Side-chain chemistry of a nanobody against a bacterial SnoaL-like protein

A protein surface that mixes exposed hydrophobic side chains with acidic and polar ones poses an awkward problem: a binder has to cover the greasy parts while compensating any polar group it takes out of water. The target here, a bacterial SnoaL-like domain-containing protein, presented such a surface to a nanobody (VHH).

Target sequence: MSAADNKALVTAFYEQAFNDYQPEAAAAAHLGESYTQHNPEAHDGPQAFVGYVHWLRGQFPDLRLDIKRVIAEGDLVVTHSNLHLKPGDRGMAVADFWRVADGKIVEHWDVIQEVPEKSANDNTMF

Starting nanobody: EVQLVESGGGLVKPGGSLRLSCAASGFTFSKYKMAWFRQAPGKEREFVSAIGFMDVTFYADSVKGRFTISRDNAKNSLYLQMNSLRAEDTAVYYCAATQGLVVLKRIDYWGQGTLVTVSS

Predicted structure:
Amino acid sequence: MSAADNKALVTAFYEQAFNDYQPEAAAAAHLGESYTQHNPEAHDGPQAFVGYVHWLRGQFPDLRLDIKRVIAEGDLVVTHSNLHLKPGDRGMAVADFWRVADGKIVEHWDVIQEVPEKSANDNTMF
Amino acid sequence: EVQLVESGGGLVKPGGSLRLSCAASGFTFSKYKMAWFRQAPGKEREFVSAIGFMDVTFYADSVKGRFTISRDNAKNSLYLQMNSLRAEDTAVYYCAATQGLVVLKRIDYWGQGTLVTVSS
Repeated sequence: MSAADNKALVTAFYEQAFNDYQPEAAAAAHLGESYTQHNPEAHDGPQAFVGYVHWLRGQFPDLRLDIKRVIAEGDLVVTHSNLHLKPGDRGMAVADFWRVADGKIVEHWDVIQEVPEKSANDNTMF
Repeated sequence: EVQLVESGGGLVKPGGSLRLSCAASGFTFSKYKMAWFRQAPGKEREFVSAIGFMDVTFYADSVKGRFTISRDNAKNSLYLQMNSLRAEDTAVYYCAATQGLVVLKRIDYWGQGTLVTVSS
């Protein structure tokens, strides 16, 4: 698949799981069976991903993922996003790294930082 | 009102064991990540262990293999089994709770602490 196809795949998956609150459908359509997870707070596999979304949405029923940019090269896609846990919050800056193989997402890494109240500059983290 | 109440601290000889408990109330226990921190005299409070979503566990390197964190959602209780205790484990141990995505970055609630002394 092309880098453009991989970007579309990852974007559609992430939006469906988080913003449409359909993690089962998103995982069934787009995650590989092994789905290797590098976030130390989550287990491998599609079922763990689905469980994580339900757990997070259970705490924050109005959460919304705002994907700011998507970059792809080869089999890797990077999403840079603001995850709003509550309406009007400053959010969480999230960089997600997704590996695509055979039209499925098979591996994930992330880096997460709370958006701080104060900044040394007048720009956002996005 | 949120309360985290630790118990089970005490005096133990090197090589001994203790089990700490933390009774939680005032929030939906199963929706929180839970953690143990400790503070030795004259030191900064440091991370010991956490248990998060789907009971994924984390341990500081200094306690890995010796300490075991667990939780019982039905009893709203967090536990720390401490084995092979060393003098350097002497500290006040604190129960902590957070809904933050990264335990080490934000703690929403702290307990009052329970003293563990490892001494001959």

All structures and outcomes below were computed, and none was tested experimentally. Each step made one substitution in the template, meaning the best design up to that point. Residues are numbered sequentially along each chain, not by an antibody scheme.

1. Threonine in place of Phe58, in CDR2, gave a loss in predicted binding relative to the starting template. Neither version could be placed reliably on the target, so no contacts explained the difference.

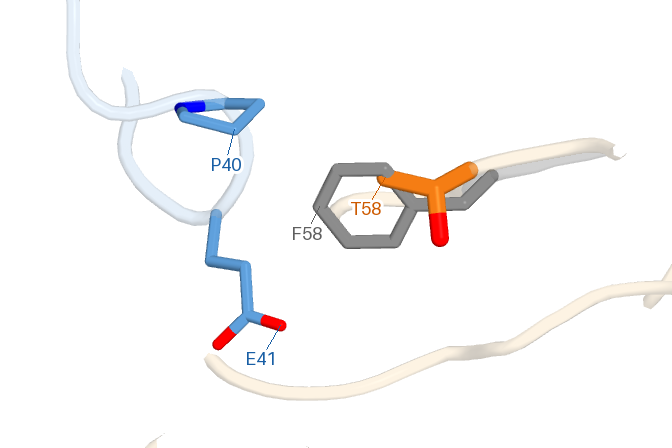
Threonine (orange) in place of Phe58 (gray), with target residues Pro40 and Glu41 in blue. Each close-up shows one of several predicted models, with close polar atoms joined by dashes; the discussion ignores those that don't recur across predictions.

2. With isoleucine in place of Val102, in CDR3, the nanobody was predicted to bind more weakly. The side chain grew by only one carbon, but the binding geometry remained uncertain and the cause was unclear.

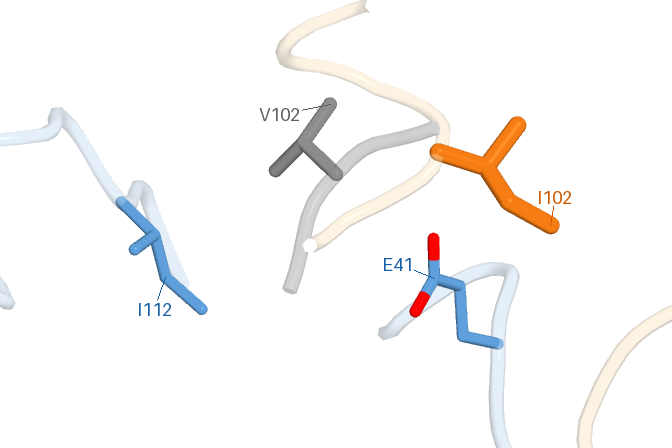
Isoleucine in place of Val102, with target Glu41 and Ile112.

3. The prediction for tyrosine in place of Lys31, in CDR1, was much stronger binding. The complex now had a defined arrangement, with Tyr31 lying against Gly58 and Gln59 on a target helix. Glycine leaves the helix backbone exposed, which probably suited a flat ring. This variant became the template.

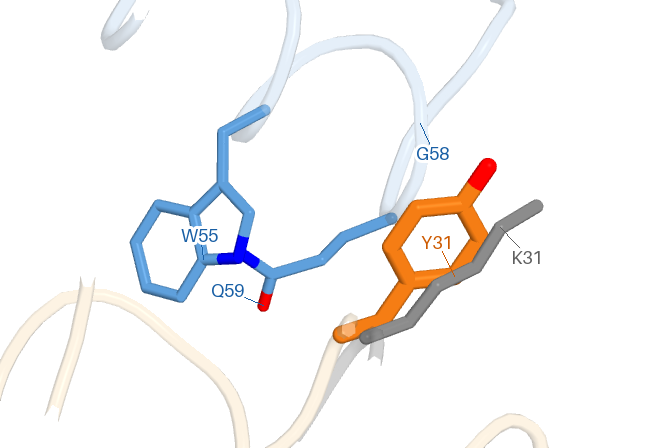
Tyrosine in place of Lys31, with target Trp55, Gly58 and Gln59.

4. With tyrosine in place of Lys33, in CDR1, the nanobody was expected to bind far less tightly. Lysine had formed a salt bridge with target Glu41 while resting against Trp55. Tyrosine touched both and hydrogen-bonded to Glu41, apparently a poor exchange for the charge pair. Binder Met54 also lost its packing against target His43.

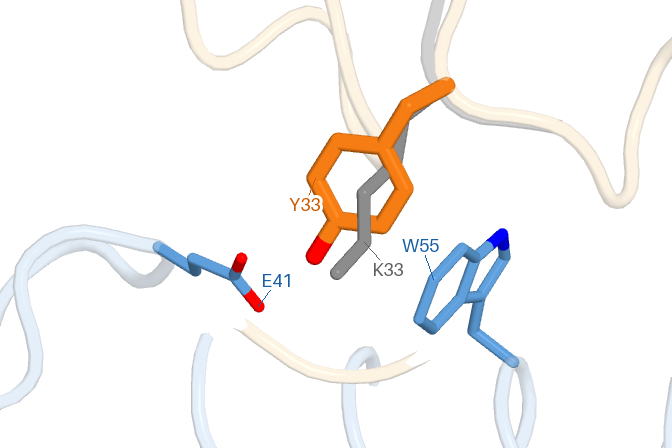
Tyrosine in place of Lys33, with target Glu41 and Trp55.

5. Glutamine in place of Lys105, in CDR3: modelled binding improved, and the substitution was kept. Lysine had no consistent partner, whereas glutamine hydrogen-bonded to the backbone of target Ile112. Binder Tyr31 and Gln99 gained hydrogen bonds to the target's Gly58 backbone and Gln59, respectively, and binder Arg106 settled against target Glu114. These gains seemingly outweighed losing the backbone bond from binder Gly100 to target Gln59 and the contact of binder Leu101 with target Leu56.

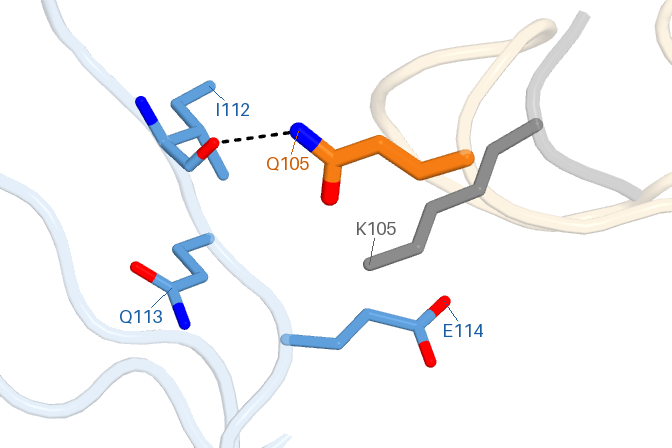
Glutamine in place of Lys105, with target Ile112, Gln113 and Glu114.

6. Valine in place of Phe53, in CDR2, produced a large predicted loss against the template. Phenylalanine had covered Gly51, Tyr52 and Trp55 on the target helix, and with valine the nanobody had no dependable placement. A short, branched side chain probably could not span that patch.

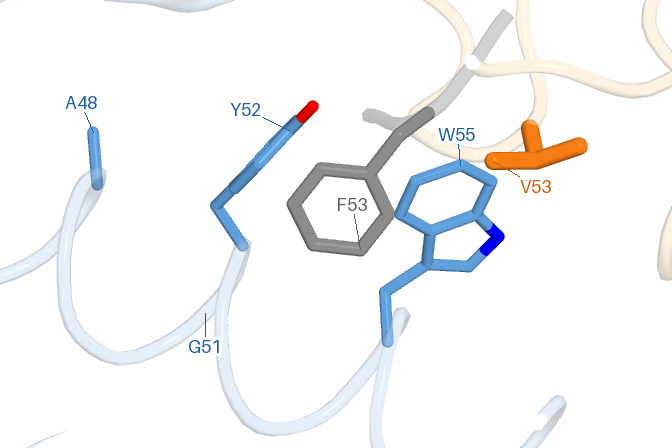
Valine in place of Phe53, with target Ala48, Gly51, Tyr52 and Trp55.

7. After histidine was put in place of Phe53, computed binding was much weaker. The complex again became uncertain. Histidine is aromatic but smaller and more polar, suggesting that the target patch around Tyr52 and Trp55 needed a broad hydrophobic face.

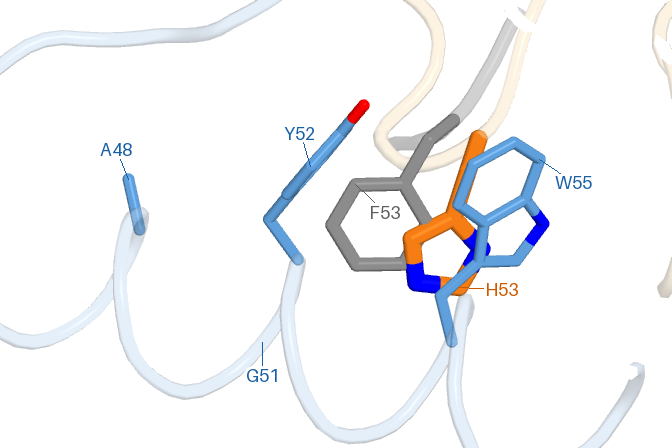
Histidine in place of Phe53, with target Ala48, Gly51, Tyr52 and Trp55.

8. Arginine in place of Tyr31 was predicted to weaken binding greatly. It still lay against target Gly58 and Gln59, but the hydrogen bonds to both were gone, as was the backbone bond from binder Met54 to target His43. Like the original lysine, this flexible cation seemed a poor stand-in for a rigid ring.

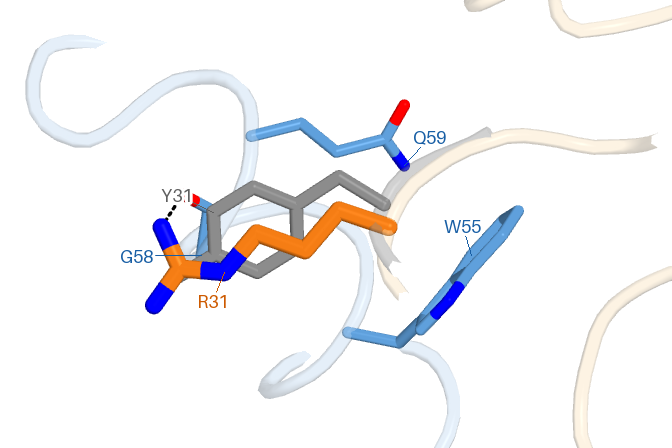
Arginine in place of Tyr31, with target Trp55, Gly58 and Gln59.

9. With serine in place of Tyr31, expected binding was far looser. No reliable arrangement on the target remained. Serine offered a hydroxyl without the ring, so tyrosine's reach and surface against target Gly58 and Gln59 were probably what mattered.

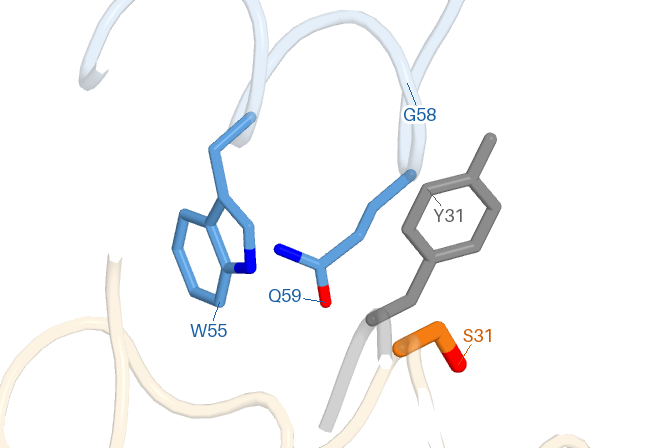
Serine in place of Tyr31, with target Trp55, Gly58 and Gln59.

10. Histidine in place of Lys33: modelled binding deteriorated sharply. Histidine, shorter and mostly neutral, stayed against target Trp55 but made no salt bridge with Glu41, and binder Tyr31 lost its bond to the target's Gly58 backbone. New packing by binder Gln99 on target Gln59, and binder Leu101 on target Tyr52 and Leu56, did not compensate.

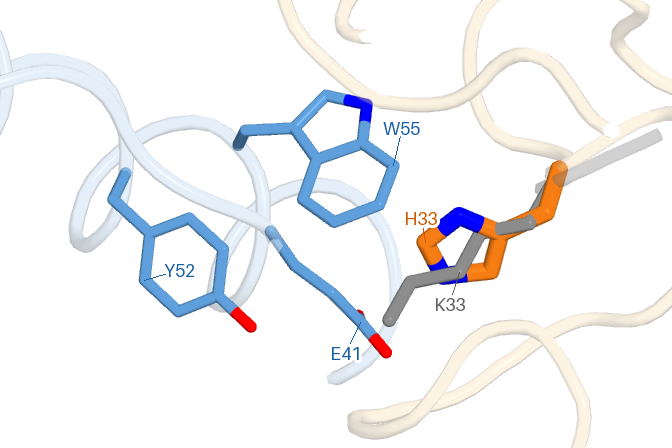
Histidine in place of Lys33, with target Glu41, Tyr52 and Trp55.

11. Leucine in place of binder Phe58 gave a large gain in predicted binding and joined the template. Both residues packed against target Pro40 and Glu41, but with leucine present, binder Val103 also packed against Glu41. A smaller hydrophobe may have let this target loop seat better. Threonine, tried in the starting background, was perhaps too short or polar.

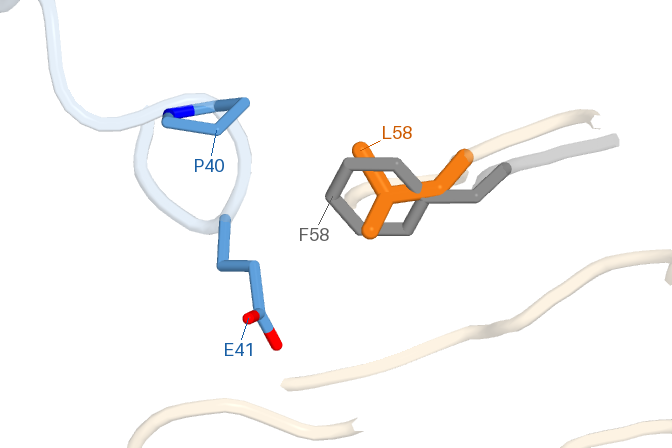
Leucine in place of Phe58, with target Pro40 and Glu41.

12. With histidine in place of Arg106, in CDR3, the nanobody was predicted to bind about as strongly as before. Packing against target Glu114 persisted, and a hydrogen bond replaced the salt bridge. A full charge therefore seemed dispensable here, though the template kept arginine.

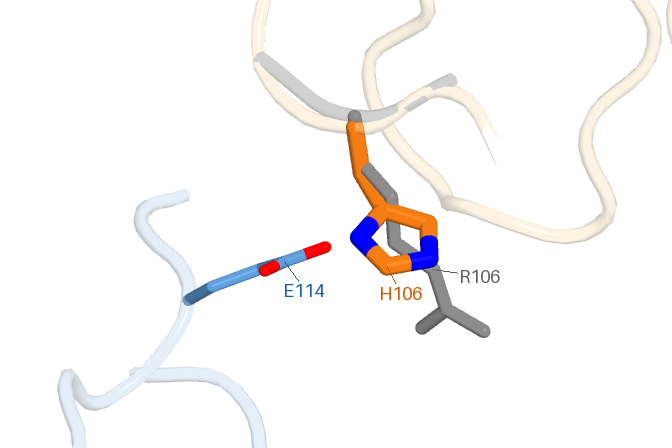
Histidine in place of Arg106, with target Glu114.

13. The prediction for arginine in place of Val103, in CDR3, was much weaker binding. Valine had held target Glu41 through packing and a backbone hydrogen bond, while arginine only grazed it, despite the complementary charge. Binder Gln99 lost its bond to target Gln59, and binder Gln105 its bonds to the target backbone, although binder Leu101 gained contact with target Tyr52. The extra bulk probably displaced CDR3.

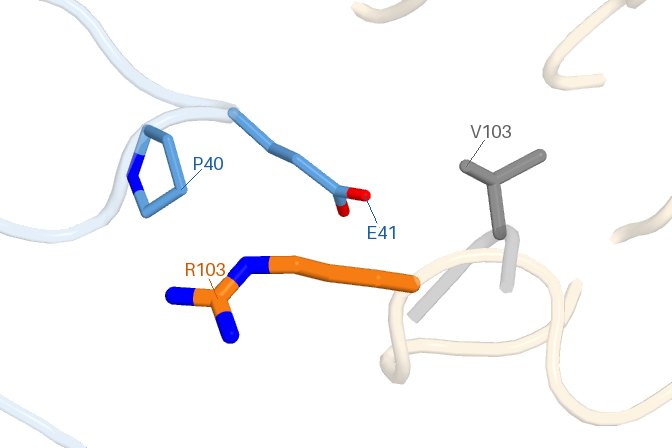
Arginine in place of Val103, with target Pro40 and Glu41.

14. With tyrosine in place of Arg106, the nanobody was expected to bind less tightly. Tyrosine rested against target Glu114 with neither arginine's salt bridge nor histidine's hydrogen bond. Together, the variants suggested that this position benefited from some polar interaction with the acid.

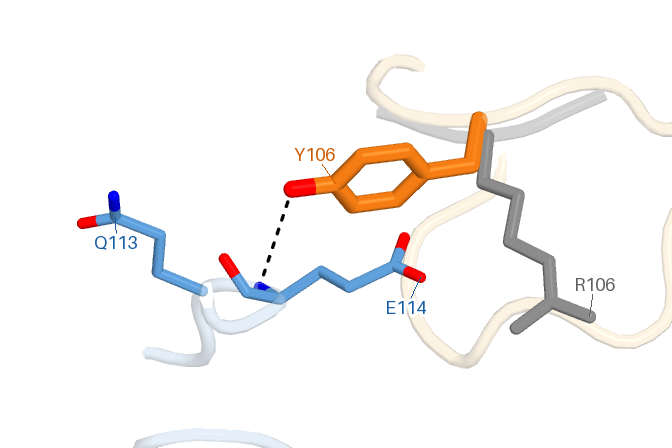
Tyrosine in place of Arg106, with target Gln113 and Glu114.

15. Valine in place of Lys33: computed binding fell steeply. Contact with target Trp55 survived, but target Glu41 lost both the salt bridge and its packing with binder Val103. Every replacement for Lys33 had kept Trp55 and given up the charge pair, pointing to the charge as the essential feature.

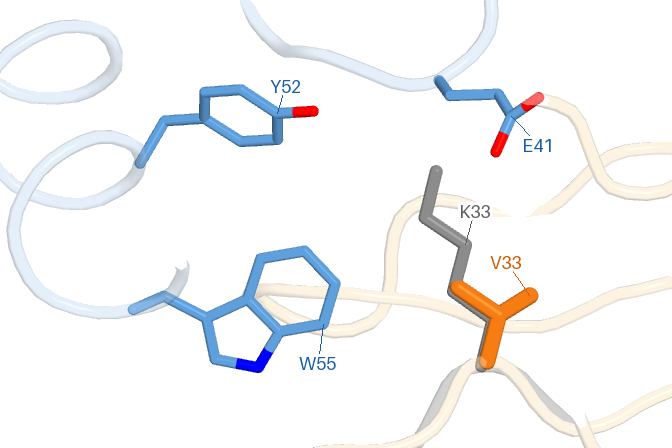
Valine in place of Lys33, with target Glu41, Tyr52 and Trp55.

16. Leucine in place of Gln105 resulted in a predicted loss relative to the template. Glutamine by now hydrogen-bonded to the backbone of both target Ile112 and Glu114, while leucine merely brushed Ile112 and Gln113. The exposed backbone apparently suited an amide better than either a hydrocarbon or the original lysine.

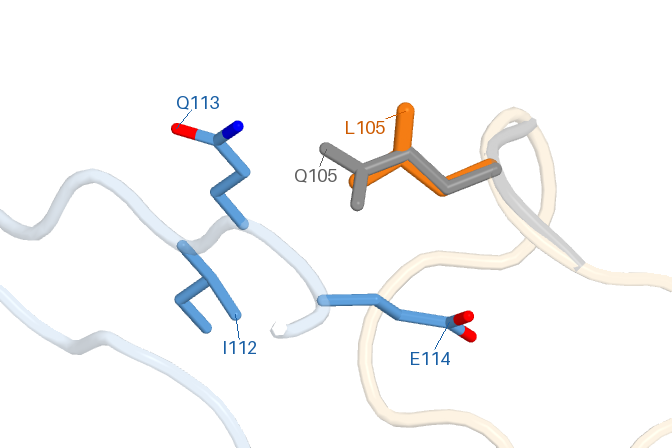
Leucine in place of Gln105, with target Ile112, Gln113 and Glu114.

The best design of the series was the template from step 11, carrying Tyr31, Leu58 and Gln105. It was predicted to bind far better than the starting nanobody, with a confidently modelled interface.

Final sequence: EVQLVESGGGLVKPGGSLRLSCAASGFTFSYYKMAWFRQAPGKEREFVSAIGFMDVTLYADSVKGRFTISRDNAKNSLYLQMNSLRAEDTAVYYCAATQGLVVLQRIDYWGQGTLVTVSS

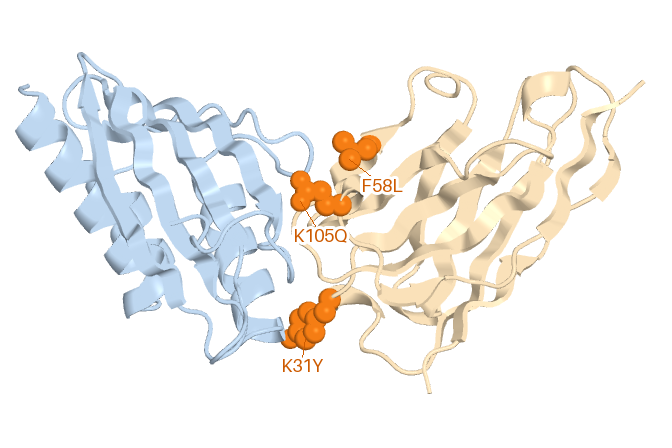
The final complex, with the target pale blue, the binder pale orange and side chains that differ from the start as orange spheres.

On the target helix, the predictions favored large aromatic side chains: binder Tyr31 over Trp55, Gly58 and Gln59, and binder Phe53 over Gly51, Tyr52 and Trp55. Around target Glu41, they favored a positive charge from binder Lys33, along with the moderately sized aliphatic side chains of Leu58 and Val103. Along the target strand from Ile112 to Glu114, they favored polar partners: an amide at binder position 105 for the backbone, and arginine or histidine at 106 for Glu114.

Binder Met54 and Val56 also lay against the target's His43 loop, and binder Leu101 against target Met92 and Ile112, but these positions were never varied. The binder substitutions to avoid most, by prediction, were small or charged residues at 31, neutral ones at 33, smaller or more polar ones at 53, and arginine at 103. Threonine at 58, isoleucine at 102, leucine at 105 and tyrosine at 106 carried lesser but clear penalties.